Designing a minibinder against a bacterial OB-fold protein

The target is an OB-fold domain-containing protein from Alphaproteobacteria.

Target sequence: MLRQTLTPAAIALLLTTGAMAQFTGPSDVAQAQSRQYPPTTVQDIKADPKDEMKATLEGRILRKVADEEYLFSDDTGEIRVEIDDDDFPRQPVSETTRVRLEGEVDTHRYKEVDFDVDRMTILP

Starting minibinder: NEDEFDEDFDFLMELTHMALEKRKDRLEAELPPGDPELRAAQRRFEAFSVVYAAHGRRKKAWKERRRQ

Computed backbone of the complex, before any changes:
Amino acid sequence: MLRQTLTPAAIALLLTTGAMAQFTGPSDVAQAQSRQYPPTTVQDIKADPKDEMKATLEGRILRKVADEEYLFSDDTGEIRVEIDDDDFPRQPVSETTRVRLEGEVDTHRYKEVDFDVDRMTILP
Amino acid sequence: NEDEFDEDFDFLMELTHMALEKRKDRLEAELPPGDPELRAAQRRFEAFSVVYAAHGRRKKAWKERRRQ
């Protein structure tokens, strides 16, 4: 009975999970990036918007509003986010995909505050 | 280059983008999806949004130069 030892799906799964750089412990790069873009929430941004404030948001892209402009939610509120096409992941992103946005707060005279994204990461 | 950020131009770009979106949204609530007036408003907003995004990229570059 050799079929159980030669399952192609199991081998393929191991190959896809064996990608390099799977270190999940502390990372000096990840720690420095967290200090550069402190975690916050949409609610906290809207309560005291500070132009050019660096931040990290985690949540979902709900819909595309316009060219390079999206609606984002982290369950504390909704905010418009500007994501350059070059910064958008090539993998599919939907309203059920969790994402991390690193960027800065952008305040305006009349418009509601929005968030200018520097980097977008898909979360597991 | 000595091109400085023009706050009045930026305000007009923001106001125009906001006004076109509000018109599009109002017509979407009032008119059926195939209505020619609605489609024209959608096209105007979409076309201006390309220009607005380019303006946004220039503004971001200006902010970066200022920080240096």

All structures and binding changes described here are computed predictions rather than experimental observations.

What happens when the binder changes from F to M at position 11 and from R to K at position 66? F11, in the first helix, rests against target loop residues R109 and Y110, while R66, in the second, forms a salt bridge with target E52. Predicted affinity decreases. M11 keeps only Y110, and K66 finds no lasting partner, perhaps because lysine has less reach. Other contacts shift too, and neither substitution can be blamed alone. The starting design remains the current lead.

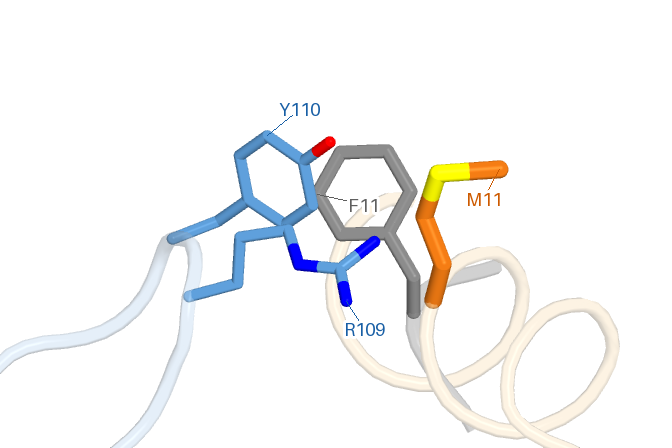
F to M at position 11 near target R109 and Y110, with the old side chain gray, the new one orange and target residues blue. Here and below, any dashes link polar atoms that lie close in one sampled model; only those that persist from model to model count as bonds in the text.

How does the binder fare with K to L at position 60, where the lysine forms a salt bridge with target D118? It is a much poorer predicted binder, and the substitution is dropped. No reliable bound arrangement emerges. Leucine probably offers little to this acidic patch, since it can neither balance a charge nor form side-chain hydrogen bonds.

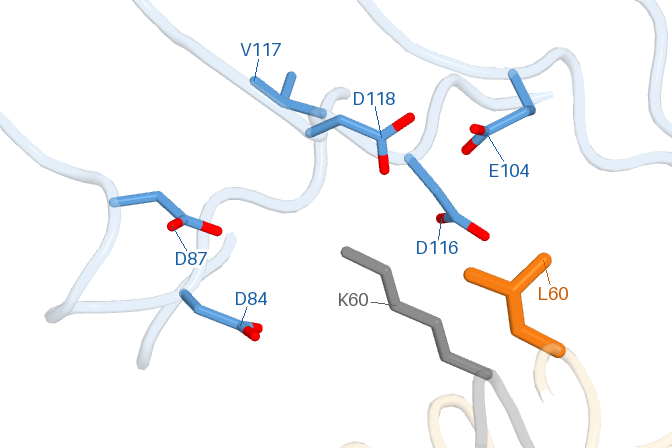
K to L at position 60, with target D84, D87, E104, D116, V117 and D118.

What about K to E at position 59, a binder residue that only grazes target D106 and H108? The substitution is predicted to destabilize the complex and is not kept. E59 puts a negative charge near D106, so repulsion is the likely cause. Even a marginal residue can feel its neighbors' charges.

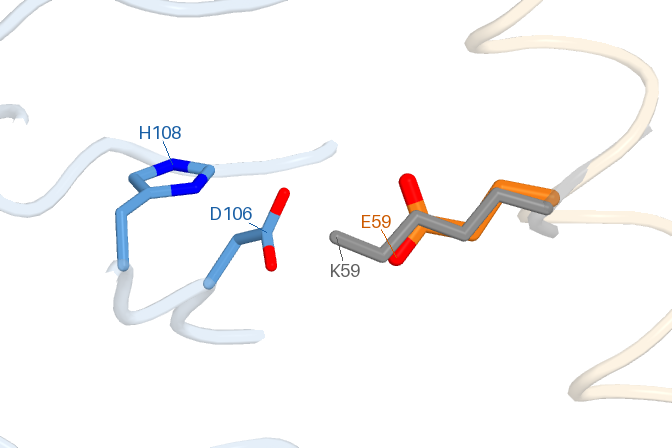
K to E at position 59, beside target D106 and H108.

What follows from R to L at position 66, the binder's link to target E52? Predicted affinity decreases sharply, and the current lead stands. The variant cannot be placed on the target with confidence. Leucine has no way to form the salt bridge, which plausibly accounts for some of the loss.

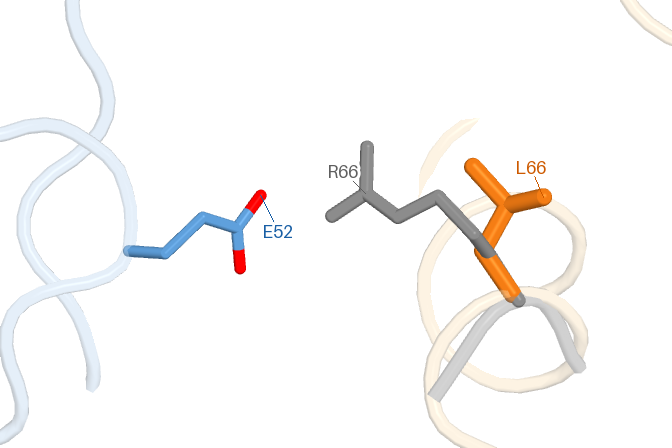
R to L at position 66, next to target E52.

And if the same partner of E52 changes from R to A at position 66? This variant is a poorer predicted binder than the current lead and is set aside, though it loses less than the leucine version. A66 on the binder makes no persistent contact, while binder M18 picks up target Y110. Every variant tried at position 66 is consistent with a need for arginine's reach and charge, but the contacts do not explain why leucine costs more than alanine.

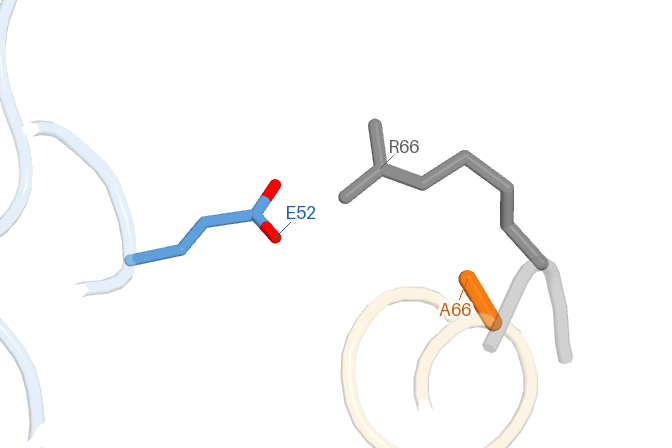
R to A at position 66, next to target E52.

In the first helix, binder E21 forms a salt bridge with R80 on a target strand. What does E to M at position 21 do? It is predicted to destabilize the complex severely, so the glutamate stays. The variant has no dependable binding geometry. Methionine is similarly long and flexible but neutral, which suggests that charge is what matters here.

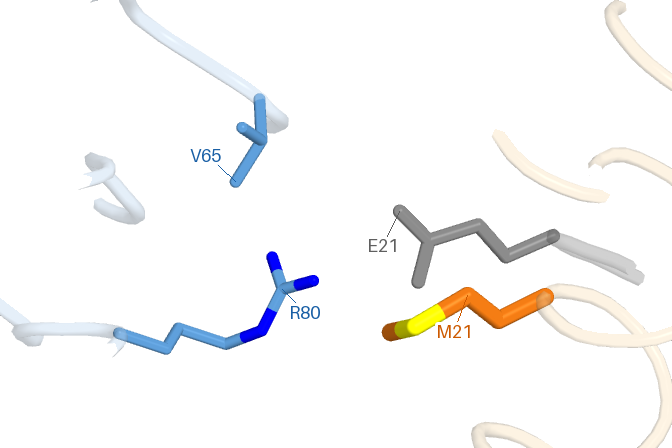
E to M at position 21, with target V65 and R80.

How does R to E at position 57 play out, given that this binder arginine pairs with target E68 and lies against D84? The result is a far poorer predicted binder, and it is discarded. Its position on the target is uncertain, but a glutamate here would face acidic loop residues, probably turning attraction into repulsion.

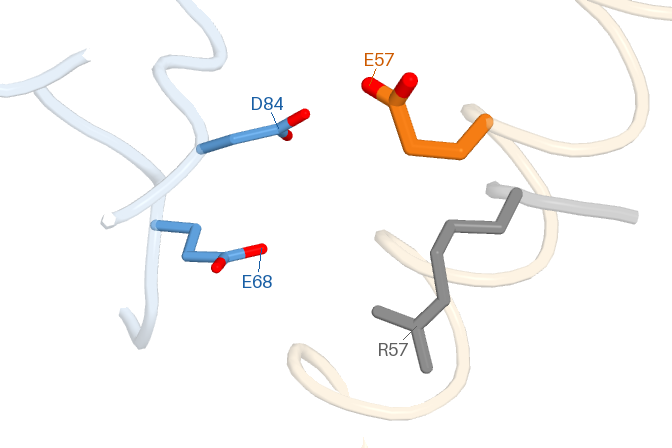
R to E at position 57, near target E68 and D84.

What comes of E to K at position 21, again at the salt bridge with target R80? Predicted affinity decreases steeply, leaving the current lead unchanged. No trustworthy complex is modelled. Lysine could repel R80, but since neutral methionine also fares badly, loss of the acidic partner is the simplest explanation for both.

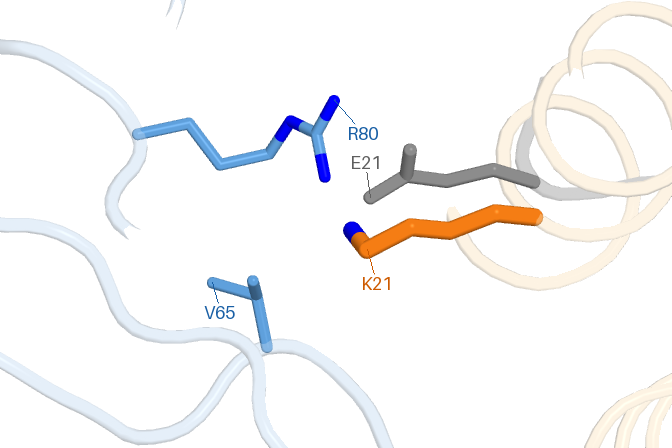
E to K at position 21, with target V65 and R80.

Binder V50, in the second helix, just brushes target D67. What is the effect of V to K at position 50? The substitution is predicted to stabilize the complex, and this design becomes the current lead. K50 forms a salt bridge with D67, and binder M18 gains contact with target K111. The likely benefit is that a long, positive side chain engages an acid that short, nonpolar valine could not use.

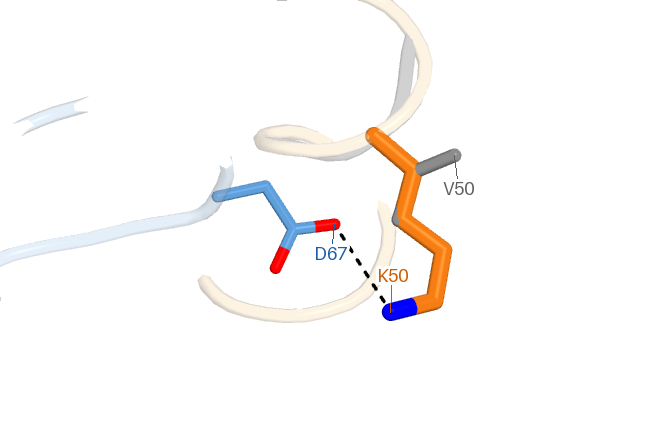
V to K at position 50, beside target D67.

What if the binder takes E to R at position 14 together with A to S at position 53? E14 leans on target H108 and hydrogen-bonds to it, while A53 sits against target D67 and E68. The pair gives a much poorer predicted binder and is dropped. No convincing bound structure results. Arginine might be repelled by nearby R109 and K111, or serine might upset a close fit, but this round cannot separate those possibilities.

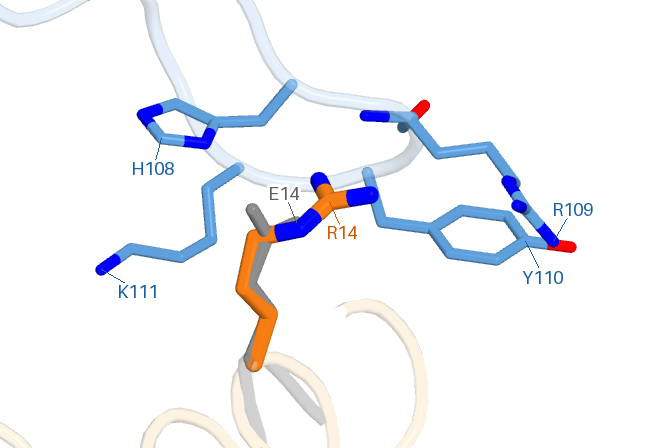
E to R at position 14, overlaid on the earlier design's pose, with target H108, R109, Y110 and K111.

How does the complex respond to S to F at position 49, where the binder's serine makes glancing contact with target A66 and D67? Predicted affinity decreases greatly, so the serine is retained. The variant has no well-defined placement. A bulky ring may simply not fit here, although there are no contacts to confirm that.

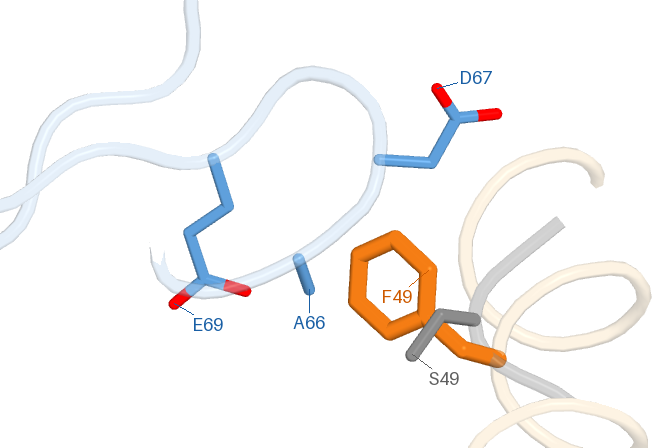
S to F at position 49, with target A66, D67 and E69.

Binder E14 touches and hydrogen-bonds to target H108, so what does E to D at position 14 bring? This design is a better predicted binder and takes over as the current lead, carrying K50 with it. D14 makes the same contacts, so they do not explain the gain. One possibility is that the shorter acid holds the hydrogen bond with less flexibility to lose.

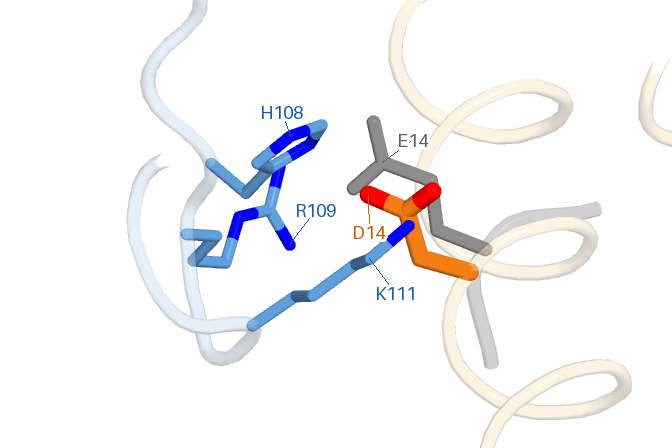
E to D at position 14, with target H108, R109 and K111.

What does F to D at position 11 do, replacing the binder ring that lies against target R109 and Y110? It is predicted to destabilize the complex greatly, and the current lead is unchanged. The binding arrangement becomes uncertain. Aspartate could in principle pair with R109, but here that apparently does not make up for the lost aromatic surface.

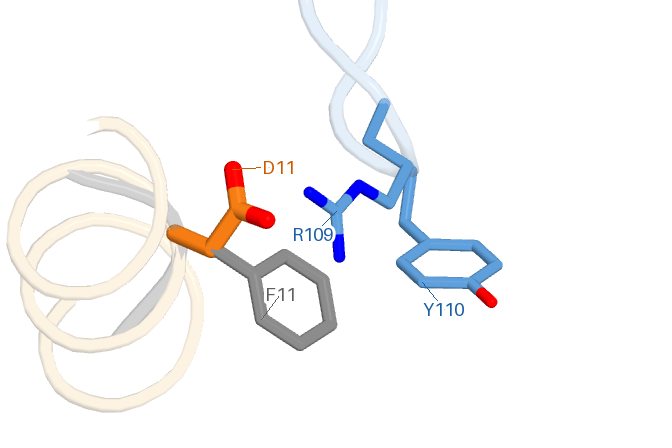
F to D at position 11, overlaid on the earlier design's pose, with target R109 and Y110.

What happens when F to D at position 11 is combined with K to R at position 63? Binder F11 contacts target R109 and Y110, while K63 forms salt bridges with target D51 and D106 and rests on E52. Predicted affinity increases, and both substitutions enter the current lead.

R63 keeps the lysine's partners and adds salt bridges to E52 and E104, probably because its broad guanidinium group can serve several acids at once. D11 stays against R109 and Y110 and forms a salt bridge with R109. Binder E7 also pairs with R109, D14 meets K111, and M18 meets Y110. This variant differs from the previous round's only at position 63, so arginine makes the difference when D11 is present, perhaps by anchoring the binder well enough for D11 to engage. R63 is never tried alone, so whether D11 helps or is merely tolerated remains open.

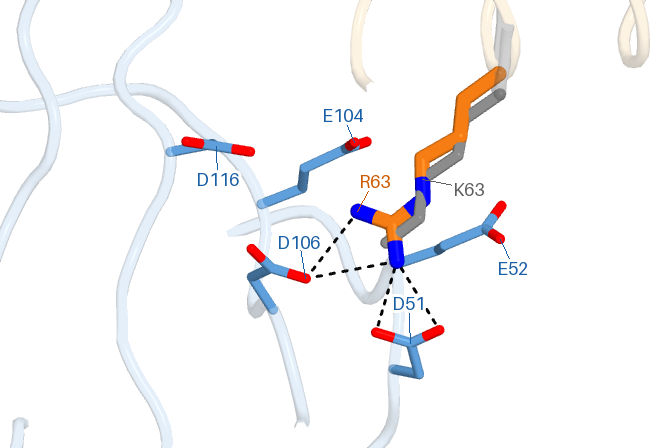
K to R at position 63, with target D51, E52, E104, D106 and D116.

What is the result of D to G at position 14, where the binder's aspartate hydrogen-bonds to target H108 and nestles against it and K111? The variant is a poorer predicted binder, so D14 stays. Glycine loses H108 and only skims K111. The E7–R109 and M18–Y110 contacts also disappear, although binder K60 gains a salt bridge with target D84. The aspartate probably helps hold the first helix against this loop, and glycine may also loosen the helix itself.

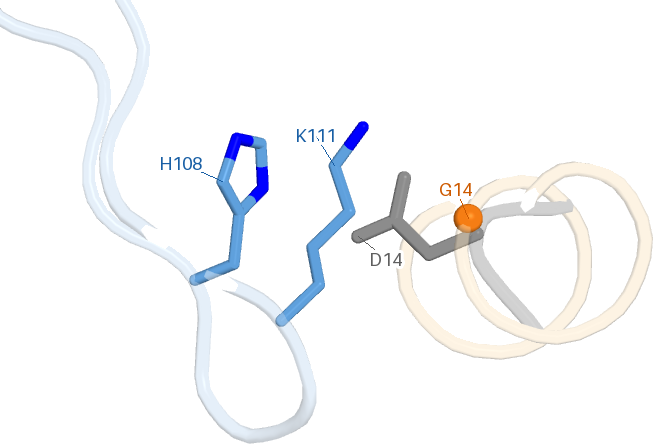
D to G at position 14, with target H108 and K111.

How about L to I at position 15, where the binder's leucine lies against target Y110? Predicted affinity is essentially unchanged, and the current lead keeps its leucine. I15 also contacts Y110, suggesting that either nonpolar shape serves.

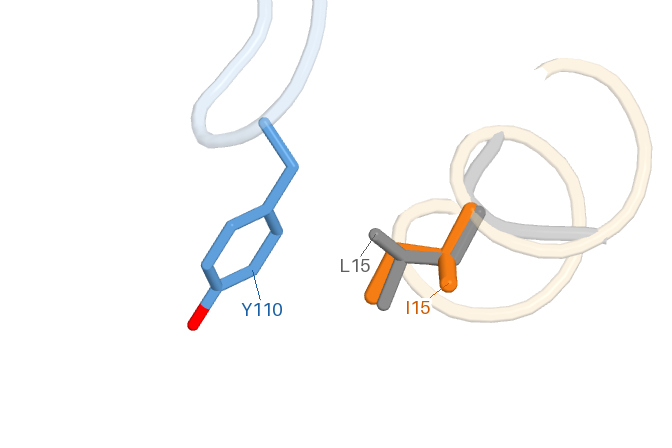
L to I at position 15, beside target Y110.

The best design overall carries F to D at position 11, E to D at position 14, V to K at position 50 and K to R at position 63. It is a far better predicted binder than the starting design, and its interface is modelled with confidence.

Final minibinder: NEDEFDEDFDDLMDLTHMALEKRKDRLEAELPPGDPELRAAQRRFEAFSKVYAAHGRRKKAWRERRRQ

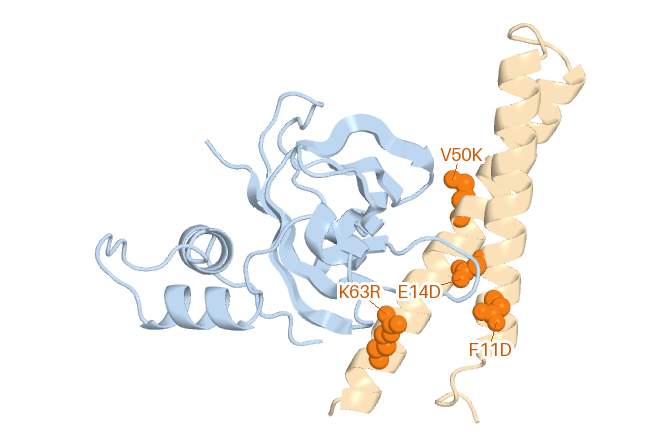
The whole final complex, with the target pale blue, the binder pale orange and the side chains that differ from the start as orange spheres.

Against this target, the predictions favor matching charge patch by patch. The binder's second helix faces a largely acidic surface and does best with long, positive side chains: K50 for target D67, R57 for E68, K59 for D106, K60 for D118, R63 for the cluster of D51, E52, E104 and D106, and R66 for E52. Binder R67 also pairs with E52 and E104, though it is untested.

On the first helix, the predictions favor acids: E21 for target R80, and aspartate ahead of glutamate or glycine at position 14 for H108. Binder E7, D8 and D11 gather around target R109, while L15 and M18 provide nonpolar contact with Y110, with isoleucine serving about equally well at position 15.

The predictions argue against acids at binder positions 57 and 59, nonpolar replacements at 60 and 66, loss of the acid at 21, and a bulky ring at 49. They also argue against exchanging the phenylalanine at 11 for aspartate on its own, a substitution that pays off only in the company of R63.